The target is an ArsC family protein from Flavobacteriaceae.

Target sequence: MGIIANNDNEIRIYYSSETSIGKQAYAYVVSSEKKVLGIDVSKTKVPGSHWAEMAEALNVGIEKLINREHPDFVKHYGNKNIDLDQHDWLRILENHPETLAFPIVLMGKKVIKIKSPSDFVKYMEPNTRHIEDSNQ

Starting binder sequence: DEEEELEKEFLELFVEFSVLLLEKDEEDFKDFISMIIDILKEGRGKSSASIFRKFYKMIRVLQEMEEEQ

Backbone model:
């Protein structure tokens, strides 16, 4: 079965403990009152099918999940204008999960990318008057 | 009493973790403070007790993550 849950009482977060935003997002999410499954991609191999499912839910190509400015990406792929297909991008994420561009939170059927603290505060706080469903 | 105890526990933990970050990496300290500020800005209208409880739990998690490295 896929990674998108059927109930709103559980949160799954894909993050890297090697980044400040990853550590911060995880700490904020696990301090909530919901059940949390934290997947530290720097310590746990994530299958390409999970990355593909997340990208599809975010309505972006796989390459948008990758920080192309990351030293390890630049080291292996350089400054080339590379013409990669989706399978190649999935392989990069599988082999170099440290290049993940942002934490990804799954809550119910919502999939949320976390680029800054206000992203996870906005979606995680009980004060929901300003929460929009435009991400769907 | 309960709110005062939470405030004391938070302040002690906040100072301890802040010193740890300053000694390790000033950029991590700045990122931590920025996160606290953003949470306060988005959490306007919440009680002080709930805010302190949230911060205490978060700092405990961050502290444990640093100890694992």
């Amino acid at each position: 079965m896929g990674i998108i849950a059927n109930n709103d009482n559980e949160i799954r977060i894909y993050y890297s403990s090697e980044t400040s935003i990853g550590k911060q997002a995880y700490a904020y999410v696990v301090s909530s009152e919901k059940k949390v499954l934290g997947i530290d991609v720097s310590k746990t191999k994530v299958p390409g099918s999970h990355w593909a499912e997340m990208a599809e839910a975010l309505n972006v190509g796989i390459e948008k999940l990758i920080n192309r400015e990351h030293p390890d990406f630049v080291k292996h792929y350089g400054n080339k204008n590379i013409d990669l297909d989706q399978h190649d991008w999935l392989r990069i994420l599988e082999n170099h999960p440290e290049t993940l561009a942002f934490p990804i939170v799954l809550m119910g059927k919502k999939v949320i990318k976390i680029k800054s603290p206000s992203d996870f505060v906005k979606y995680m706080e009980p004060n929901t008057r300003h929460i929009e469903d435009s991400n769907q | 009493d309960e709110e005062e105890e939470l405030e004391k526990e938070f302040l002690e933990l906040f100072v301890e973790f802040s010193v740890l970050l300053l000694e390790k990496d000033e950029e991590d300290f700045k990122d931590f403070i920025s996160m606290i500020i953003d949470i306060l800005k988005e959490g306007r209208g919440k009680s002080s007790a709930s805010i302190f409880r949230k911060f205490y739990k978060m700092i405990r998690v961050l502290q444990e993550m640093e100890e694992e490295q």

Nothing here was tested at the bench: the structures are computed, and every effect on binding is a model's prediction.

## Trial 1: Leu62Lys

The edit Leu62Lys, on the binder's helix 3, is predicted to be severely damaging, so the starting design remains the incumbent. Leu62 lies against the target's Lys23 and Ala27. With lysine in its place, the model no longer settles on a clear placement for this part of the binder, so there are no new contacts to read. A likely reason is charge: the edit swaps a greasy side chain for a positive one right beside the target's own Lys23.

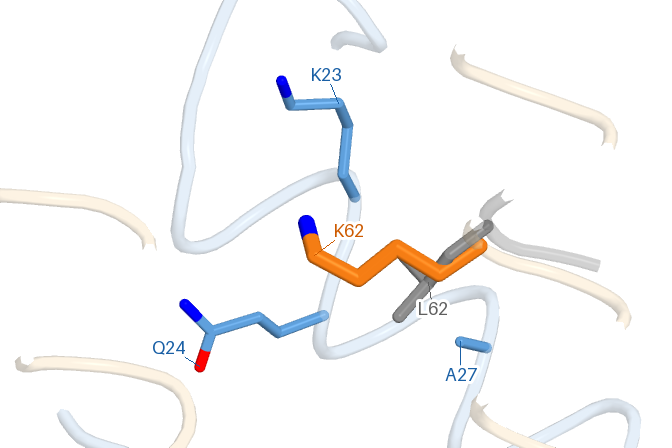
Leu62Lys, with the old side chain in gray, the new one in orange and the target's Lys23, Gln24 and Ala27 in blue. Only one of the repeated predictions is pictured each time, with dashes for its possible hydrogen bonds; some don't hold up in repeat predictions, and the text doesn't count them.

## Trial 2: Lys46Asn

Lys46Asn, in the loop between helices 2 and 3, is predicted to be tolerated. It ranks level with the incumbent, which is kept. Lys46 forms a salt bridge with the target's Glu125, while Asn46 has no lasting contact with the target. Elsewhere, binder Asp31 loses its contacts with the target's Ser20 and Gln24, but binder Asp38, Glu42 and Leu62 each pick up a new neighbor. Perhaps these shifts offset one another; at the least, the salt bridge at this edge seems to matter little.

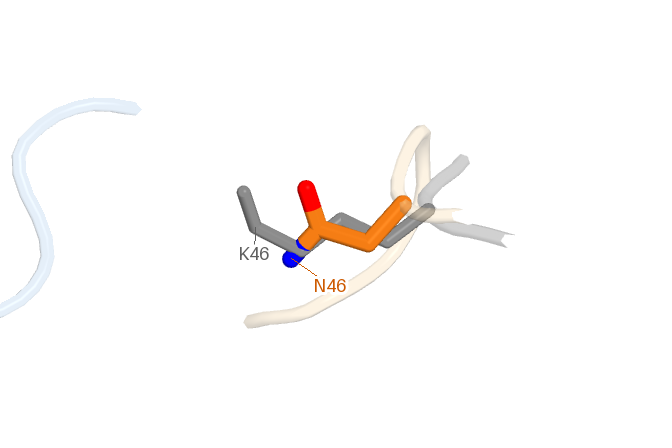
Lys46Asn, with the old binder laid onto the new pose; no target residue is close enough to be drawn.

## Trial 3: Asp31Gln

Asp31Gln, on helix 2, is predicted to be advantageous, and it becomes the new incumbent. Asp31 hydrogen-bonds to the target's Ser20 and, through its backbone, to Gln24. Gln31 instead hydrogen-bonds to Gln24 with its side chain and lies against Ile21, Gln24 and Pro117. The backbones of binder Asp28 and Phe32 now bond to Gln24 as well, though binder Lys54 loses some of its hold on Tyr28 and Ser31. The longer, uncharged side chain probably suits this mixed surface, being able to bond and to cover nonpolar neighbors.

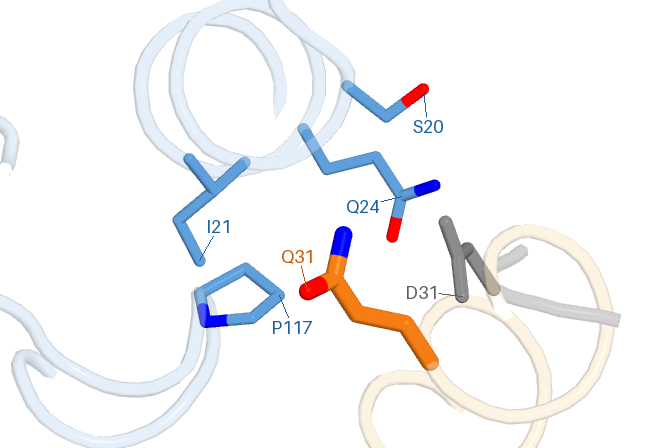
Asp31Gln beside the target's Ser20, Ile21, Gln24 and Pro117.

## Trial 4: Glu66Lys

With Glu66Lys, on helix 3, predicted binding is far weaker, and the incumbent stands. Glu66 makes a salt bridge with the target's Lys23; Lys66 makes no steady contact at all. Binder residues Asp28 and Gln31, over on helix 2, also lose hydrogen bonds to the target's Gln24. The simplest inference is charge reversal: an attraction to Lys23 becomes a repulsion.

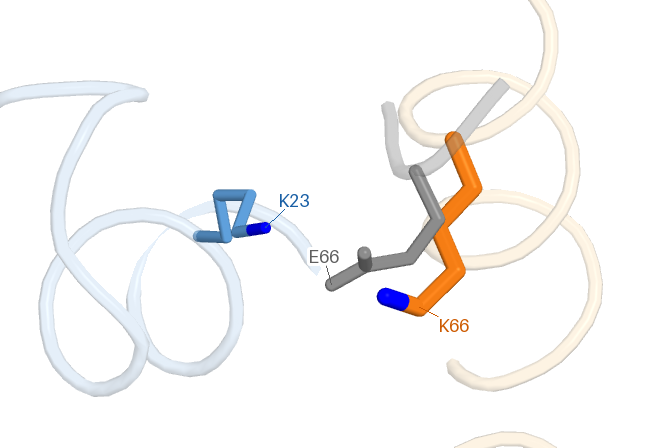
Glu66Lys facing the target's Lys23.

## Trial 5: Asp38Leu/Met65Leu

The pair Asp38Leu/Met65Leu, one edit on helix 2 and one on helix 3, gives a better predicted binder and is carried forward as the incumbent. Asp38 hydrogen-bonds to the target's Ser118, whereas Leu38 nestles against Pro117, Ser118 and Val121. At the other site, Met65 touches Ser17, Lys23 and Tyr26, and Leu65 keeps only Lys23. The gain may come from placing a nonpolar side chain near Pro117 and Val121, but the edits arrive together, so neither can claim it.

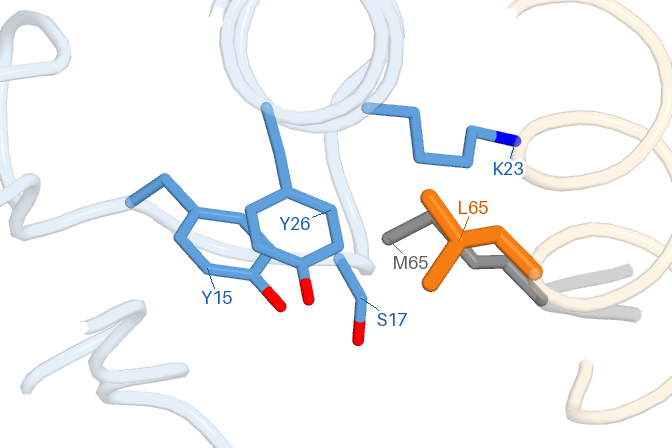
Met65Leu, with the target's Tyr15, Ser17, Lys23 and Tyr26.

## Trial 6: Phe32Pro/Glu68Ala

Phe32Pro/Glu68Ala is predicted to be severely damaging, and the incumbent is unchanged. Before the edits, the backbone of Phe32, on helix 2, hydrogen-bonds to the target's Gln24, and Glu68, near the end of helix 3, forms a salt bridge with Lys43. Afterwards the model finds no dependable arrangement at either position. Proline inside a helix tends to disrupt it, which makes Phe32Pro the likelier culprit, though losing the Glu68 charge could contribute and the trial cannot separate the two.

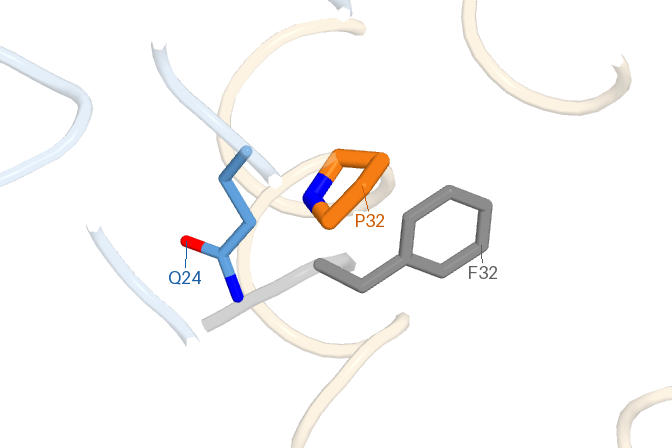
Phe32Pro near the target's Gln24.

## Trial 7: Lys54Arg

Lys54Arg, on helix 3, ranks higher than the incumbent and replaces it. Lys54 touches the target's Tyr28 and hydrogen-bonds to Ser31. Arg54 keeps the Ser31 bond, adds one to the backbone of Tyr28, and rests against Ser31 and Ser32. Nearby on helix 2, binder Ser34 and Met35 gain contacts with Pro117 and Ala25. Arginine keeps the positive charge but has a larger group for hydrogen bonding, which may be why it holds this polar patch better.

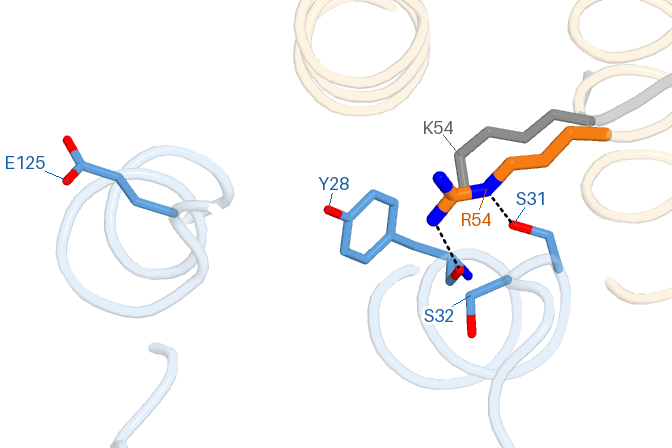
Lys54Arg among the target's Tyr28, Ser31, Ser32 and Glu125.

## Trial 8: Asp28Asn

Asp28Asn, near the start of helix 2, makes a poorer predicted binder, and the incumbent stays. The contacts at the site do not explain this: aspartate and asparagine alike hydrogen-bond to the target's Ser20 and, through the backbone, to Gln24. Some contacts of binder Met35 and Arg54 disappear at a distance. One possibility is the lost negative charge, since Asp28 pairs with the target's Lys23 in the starting design.

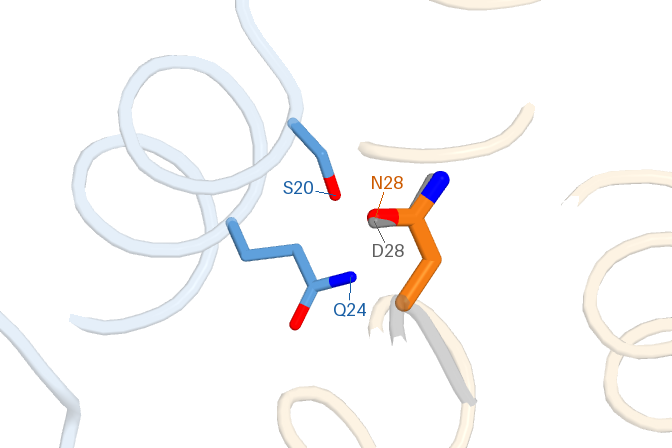
Asp28Asn beside the target's Ser20 and Gln24.

## Trial 9: Lys57Ile/Leu62Met

Under Lys57Ile/Leu62Met, both on helix 3, the modelled interface deteriorates badly, and the incumbent is retained. Lys57 hydrogen-bonds to the backbone of the target's Val30 and touches Ser31; Ile57 keeps only the Ser31 contact. Leu62 reaches Lys23, Gln24 and Ala27, and Met62 lets go of Lys23. Isoleucine cannot replace the side-chain hydrogen bond, a plausible part of the cost, but how much each edit contributes is unresolved.

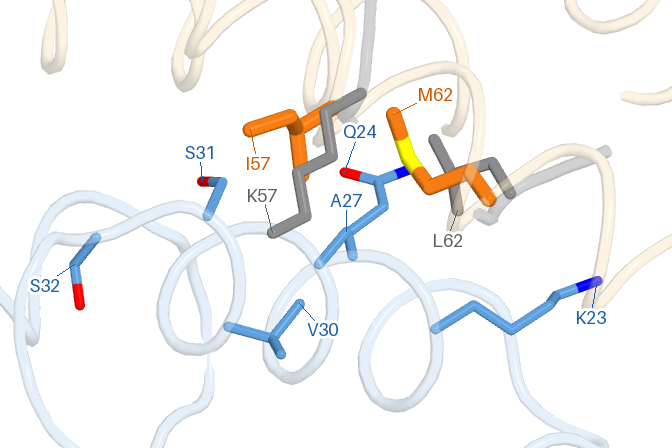
Lys57Ile and Leu62Met, with the target's Lys23, Gln24, Ala27, Val30, Ser31 and Ser32.

## Trial 10: Gln31Lys

Gln31Lys revisits the helix 2 position from Trial 3 and is predicted to be damaging; the incumbent holds. Gln31 now hydrogen-bonds to the target's Ser20 while lying along Ile21, Gln24 and Pro117. Lys31 still touches Ile21 and Pro117 but loses Ser20 and Gln24. Length alone is evidently not enough here, and the added positive charge may be what fits poorly.

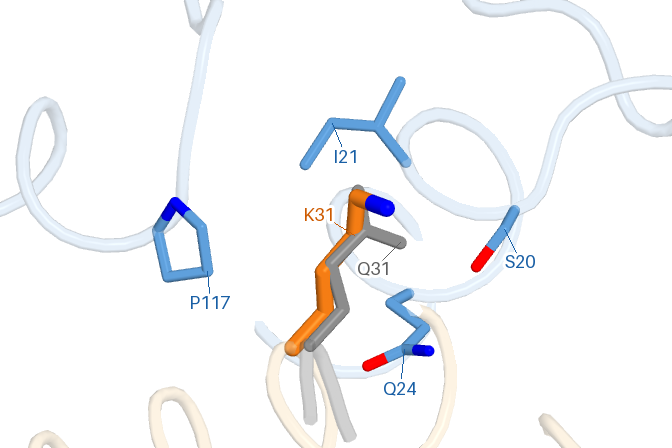
Gln31Lys, with the target's Ser20, Ile21, Gln24 and Pro117.

## Trial 11: Val61Thr/Glu66Asp

Val61Thr/Glu66Asp, both on helix 3, leaves predicted binding essentially unchanged, so the incumbent is kept. Thr61 touches the same target residues as Val61, namely Tyr26, Ala27 and Val30, and Asp66 preserves the salt bridge with Lys23. Both swaps are conservative, one in size and the other in charge, which probably accounts for the small effect. The one loss is at a distance, where binder Arg54 drops its bond to the backbone of Tyr28.

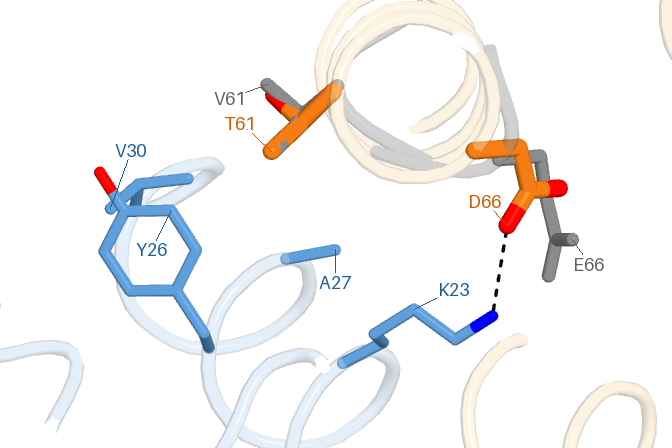
Val61Thr and Glu66Asp, with the target's Lys23, Tyr26, Ala27 and Val30.

## Trial 12: Met58Ile/Val61Thr

Met58Ile/Val61Thr, again on helix 3, ranks lower than the incumbent, which remains in place. Met58 sits against the target's Ala27 and Tyr28; Ile58 keeps Ala27 but exchanges Tyr28 for Ser31. Thr61 once more matches the contacts of Val61. Since Val61Thr is also present in the tolerated pair of Trial 11, suspicion falls on Met58Ile, whose shorter side chain may not reach Tyr28. That remains an inference, as neither edit is tried alone.

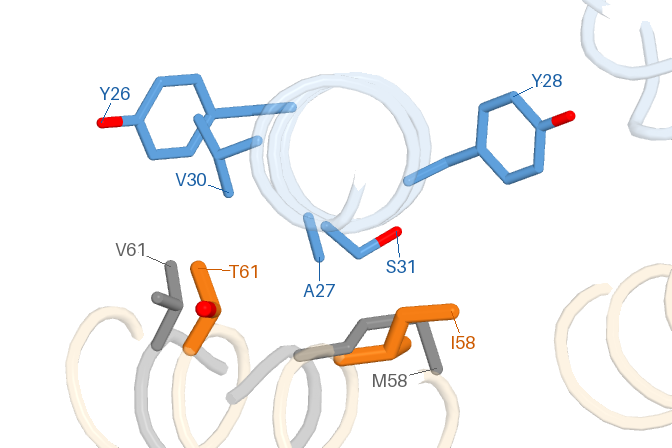
Met58Ile and Val61Thr, with the target's Tyr26, Ala27, Tyr28, Val30 and Ser31.

## Trial 13: Arg54Lys/Glu66Asp

For Arg54Lys/Glu66Asp, on helix 3, predicted binding is much weaker, and the incumbent survives. Lys54 regains contact with the target's Tyr28 and keeps the Ser31 hydrogen bond, but loses the bond to Tyr28's backbone and the contact with Ser32. Asp66 still pairs with Lys23. Binder Met35 and Leu38 also pull away from Tyr28. The loss of arginine is the likelier cause, in line with Trial 7, though the pairing leaves some doubt.

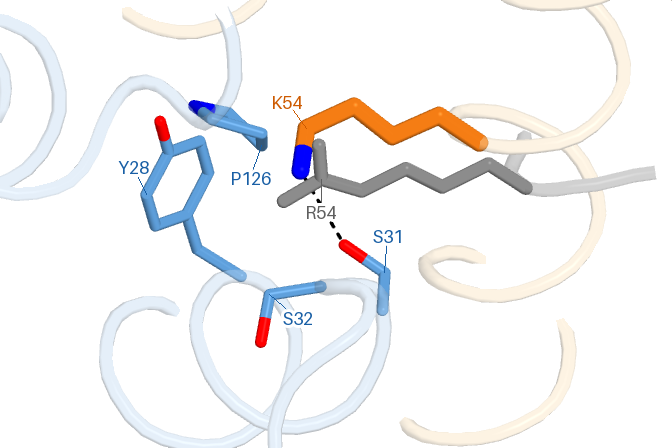
Arg54Lys, with the target's Tyr28, Ser31, Ser32 and Pro126.

## Trial 14: Gln31Asp/Met35Phe

Gln31Asp/Met35Phe, on helix 2, comes out about even with the incumbent, which is not replaced. Asp31 keeps contact only with the target's Pro117, giving up the Ser20 bond along with Ile21 and Gln24. Phe35 holds every neighbor of Met35, including Ala25, Tyr28 and Phe120, and adds Ile21. The bulkier aromatic ring may compensate for the weaker residue at 31, but the two effects cannot be told apart.

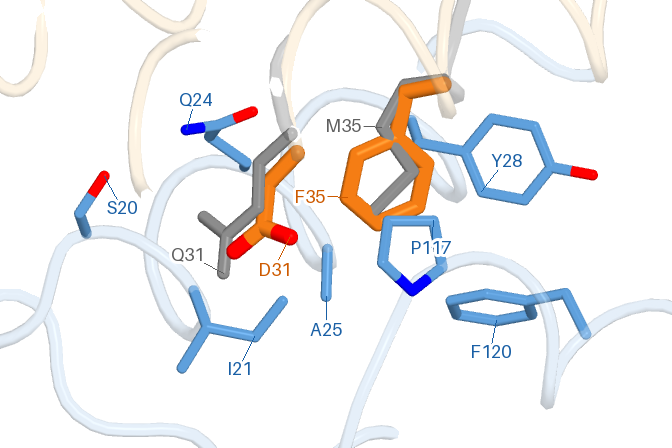
Gln31Asp and Met35Phe, with the target's Ser20, Ile21, Gln24, Ala25, Tyr28, Pro117 and Phe120.

## Trial 15: Leu38Met

Leu38Met, on helix 2, is predicted to be severely damaging, and the incumbent stays. Contacts at the site offer no explanation: leucine and methionine both touch the target's Tyr28, Pro117, Phe120 and Val121. The visible losses lie further along the helix, where binder Gln31 gives up Ser20 and Ile21, and the backbone of Phe32 its bond to Gln24. Why so mild a swap should cause this is unclear.

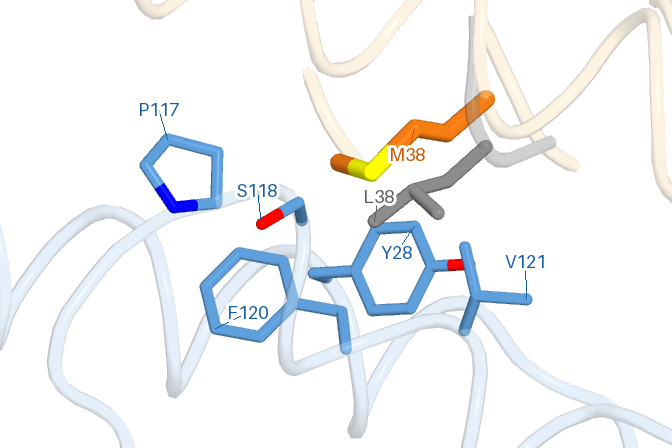
Leu38Met, with the target's Tyr28, Pro117, Ser118, Phe120 and Val121.

## Trial 16: Leu38Lys

Leu38Lys, at the same position, makes a far poorer predicted binder, so the incumbent is unchanged. Lys38 abandons the nonpolar neighbors of Leu38 and touches only the target's Ser118. Gln31 and Phe32 of the binder lose the same contacts as in Trial 15. Here the chemistry is easier to read: a charged side chain is a poor match for a site lined by Pro117, Phe120 and Val121.

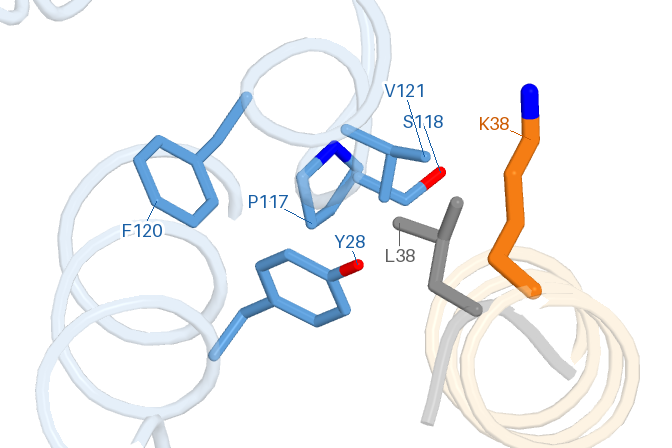
Leu38Lys, with the target's Tyr28, Pro117, Ser118, Phe120 and Val121.

## Trial 17: Leu38Tyr

Leu38Tyr is predicted to be damaging too, and the incumbent holds. Tyr38 retains the target's Val121 and gains Ser118, but leaves Tyr28, Pro117 and Phe120. Binder Glu42, one turn further along helix 2, loses its hydrogen bond to Tyr28. Tyrosine is much bulkier than leucine and carries a polar hydroxyl, so it may simply not fit the space that leucine fills.

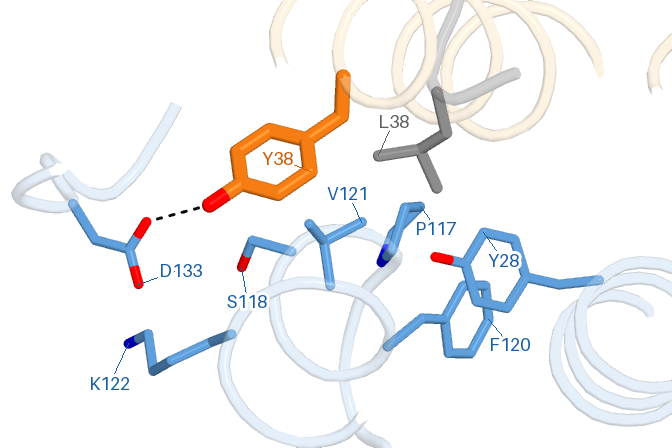
Leu38Tyr, with the target's Tyr28, Pro117, Ser118, Phe120, Val121, Lys122 and Asp133.

## Trial 18: Met58Leu

Met58Leu, on helix 3, sharply weakens predicted binding, and the incumbent is kept. Leu58 still meets the target's Ala27 but no longer reaches Tyr28, the same contact lost with Ile58 in Trial 12. Across on helix 2, binder Gln31 loses Ser20, Ile21 and Pro117. Leucine is shorter than methionine, which may explain the lost reach.

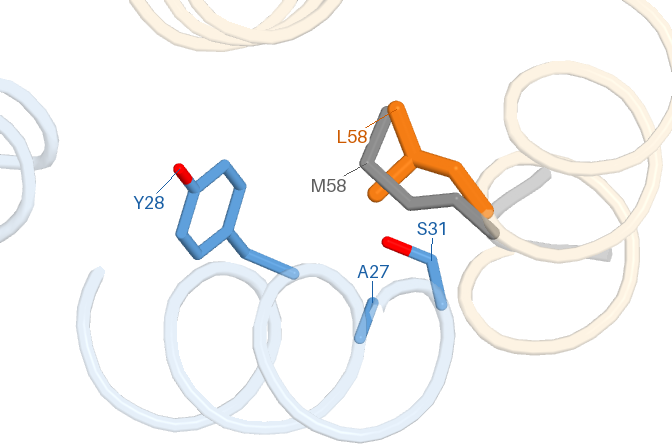
Met58Leu, with the target's Ala27, Tyr28 and Ser31.

## The overall best

The best design is the incumbent from Trial 7, which carries Asp31Gln, Asp38Leu, Met65Leu and Lys54Arg. It is predicted to bind far better than the starting design.

Final binder sequence: DEEEELEKEFLELFVEFSVLLLEKDEEDFKQFISMIILILKEGRGKSSASIFRRFYKMIRVLQELEEEQ

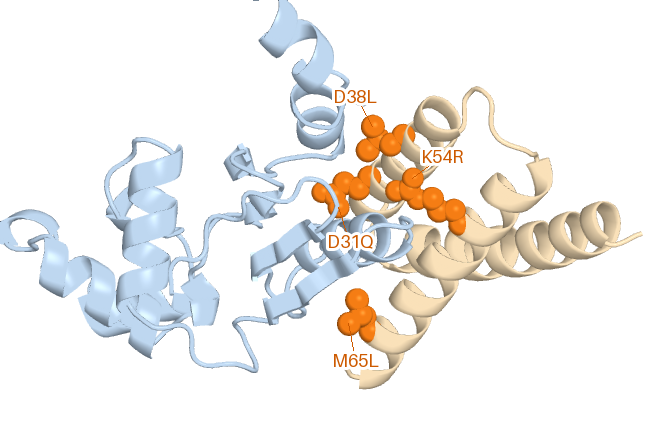
The whole final complex, with the target in pale blue, the binder in pale orange and the side chains that differ from the start as orange spheres.

## What this target wants from a binder

The predictions favor two binder helices lying against the target's helical stretch from Ser20 to Ser31, with helix 2 also covering Pro117, Phe120 and Val121.

At the center, they favor nonpolar side chains of particular shapes. Position 38 wants leucine: methionine, lysine and tyrosine all do worse. Position 58 favors methionine, which reaches Tyr28; leucine fails alone, and isoleucine fares poorly in a pair. Position 62 is best left as leucine, since lysine is harmful and methionine does badly alongside Lys57Ile. Position 61 seems to accept valine or threonine, and position 35 methionine or perhaps phenylalanine, though these alternatives are seen only in pairs.

Around that center, charge and hydrogen bonding matter. Near the target's Lys23, the predictions favor a negative charge at 66, where lysine is strongly disfavored, and aspartate over asparagine at 28. Position 54 favors arginine over lysine beside Tyr28 and Ser31. Position 31 favors glutamine, which does better than aspartate or lysine in single edits, although aspartate breaks even when paired with Phe35.

What to avoid, then, is a positive charge facing Lys23 or buried at 38, and probably proline within helix 2. The loop at 46 appears more forgiving. Even conservative swaps in the nonpolar center can be costly, and the contacts do not always show why.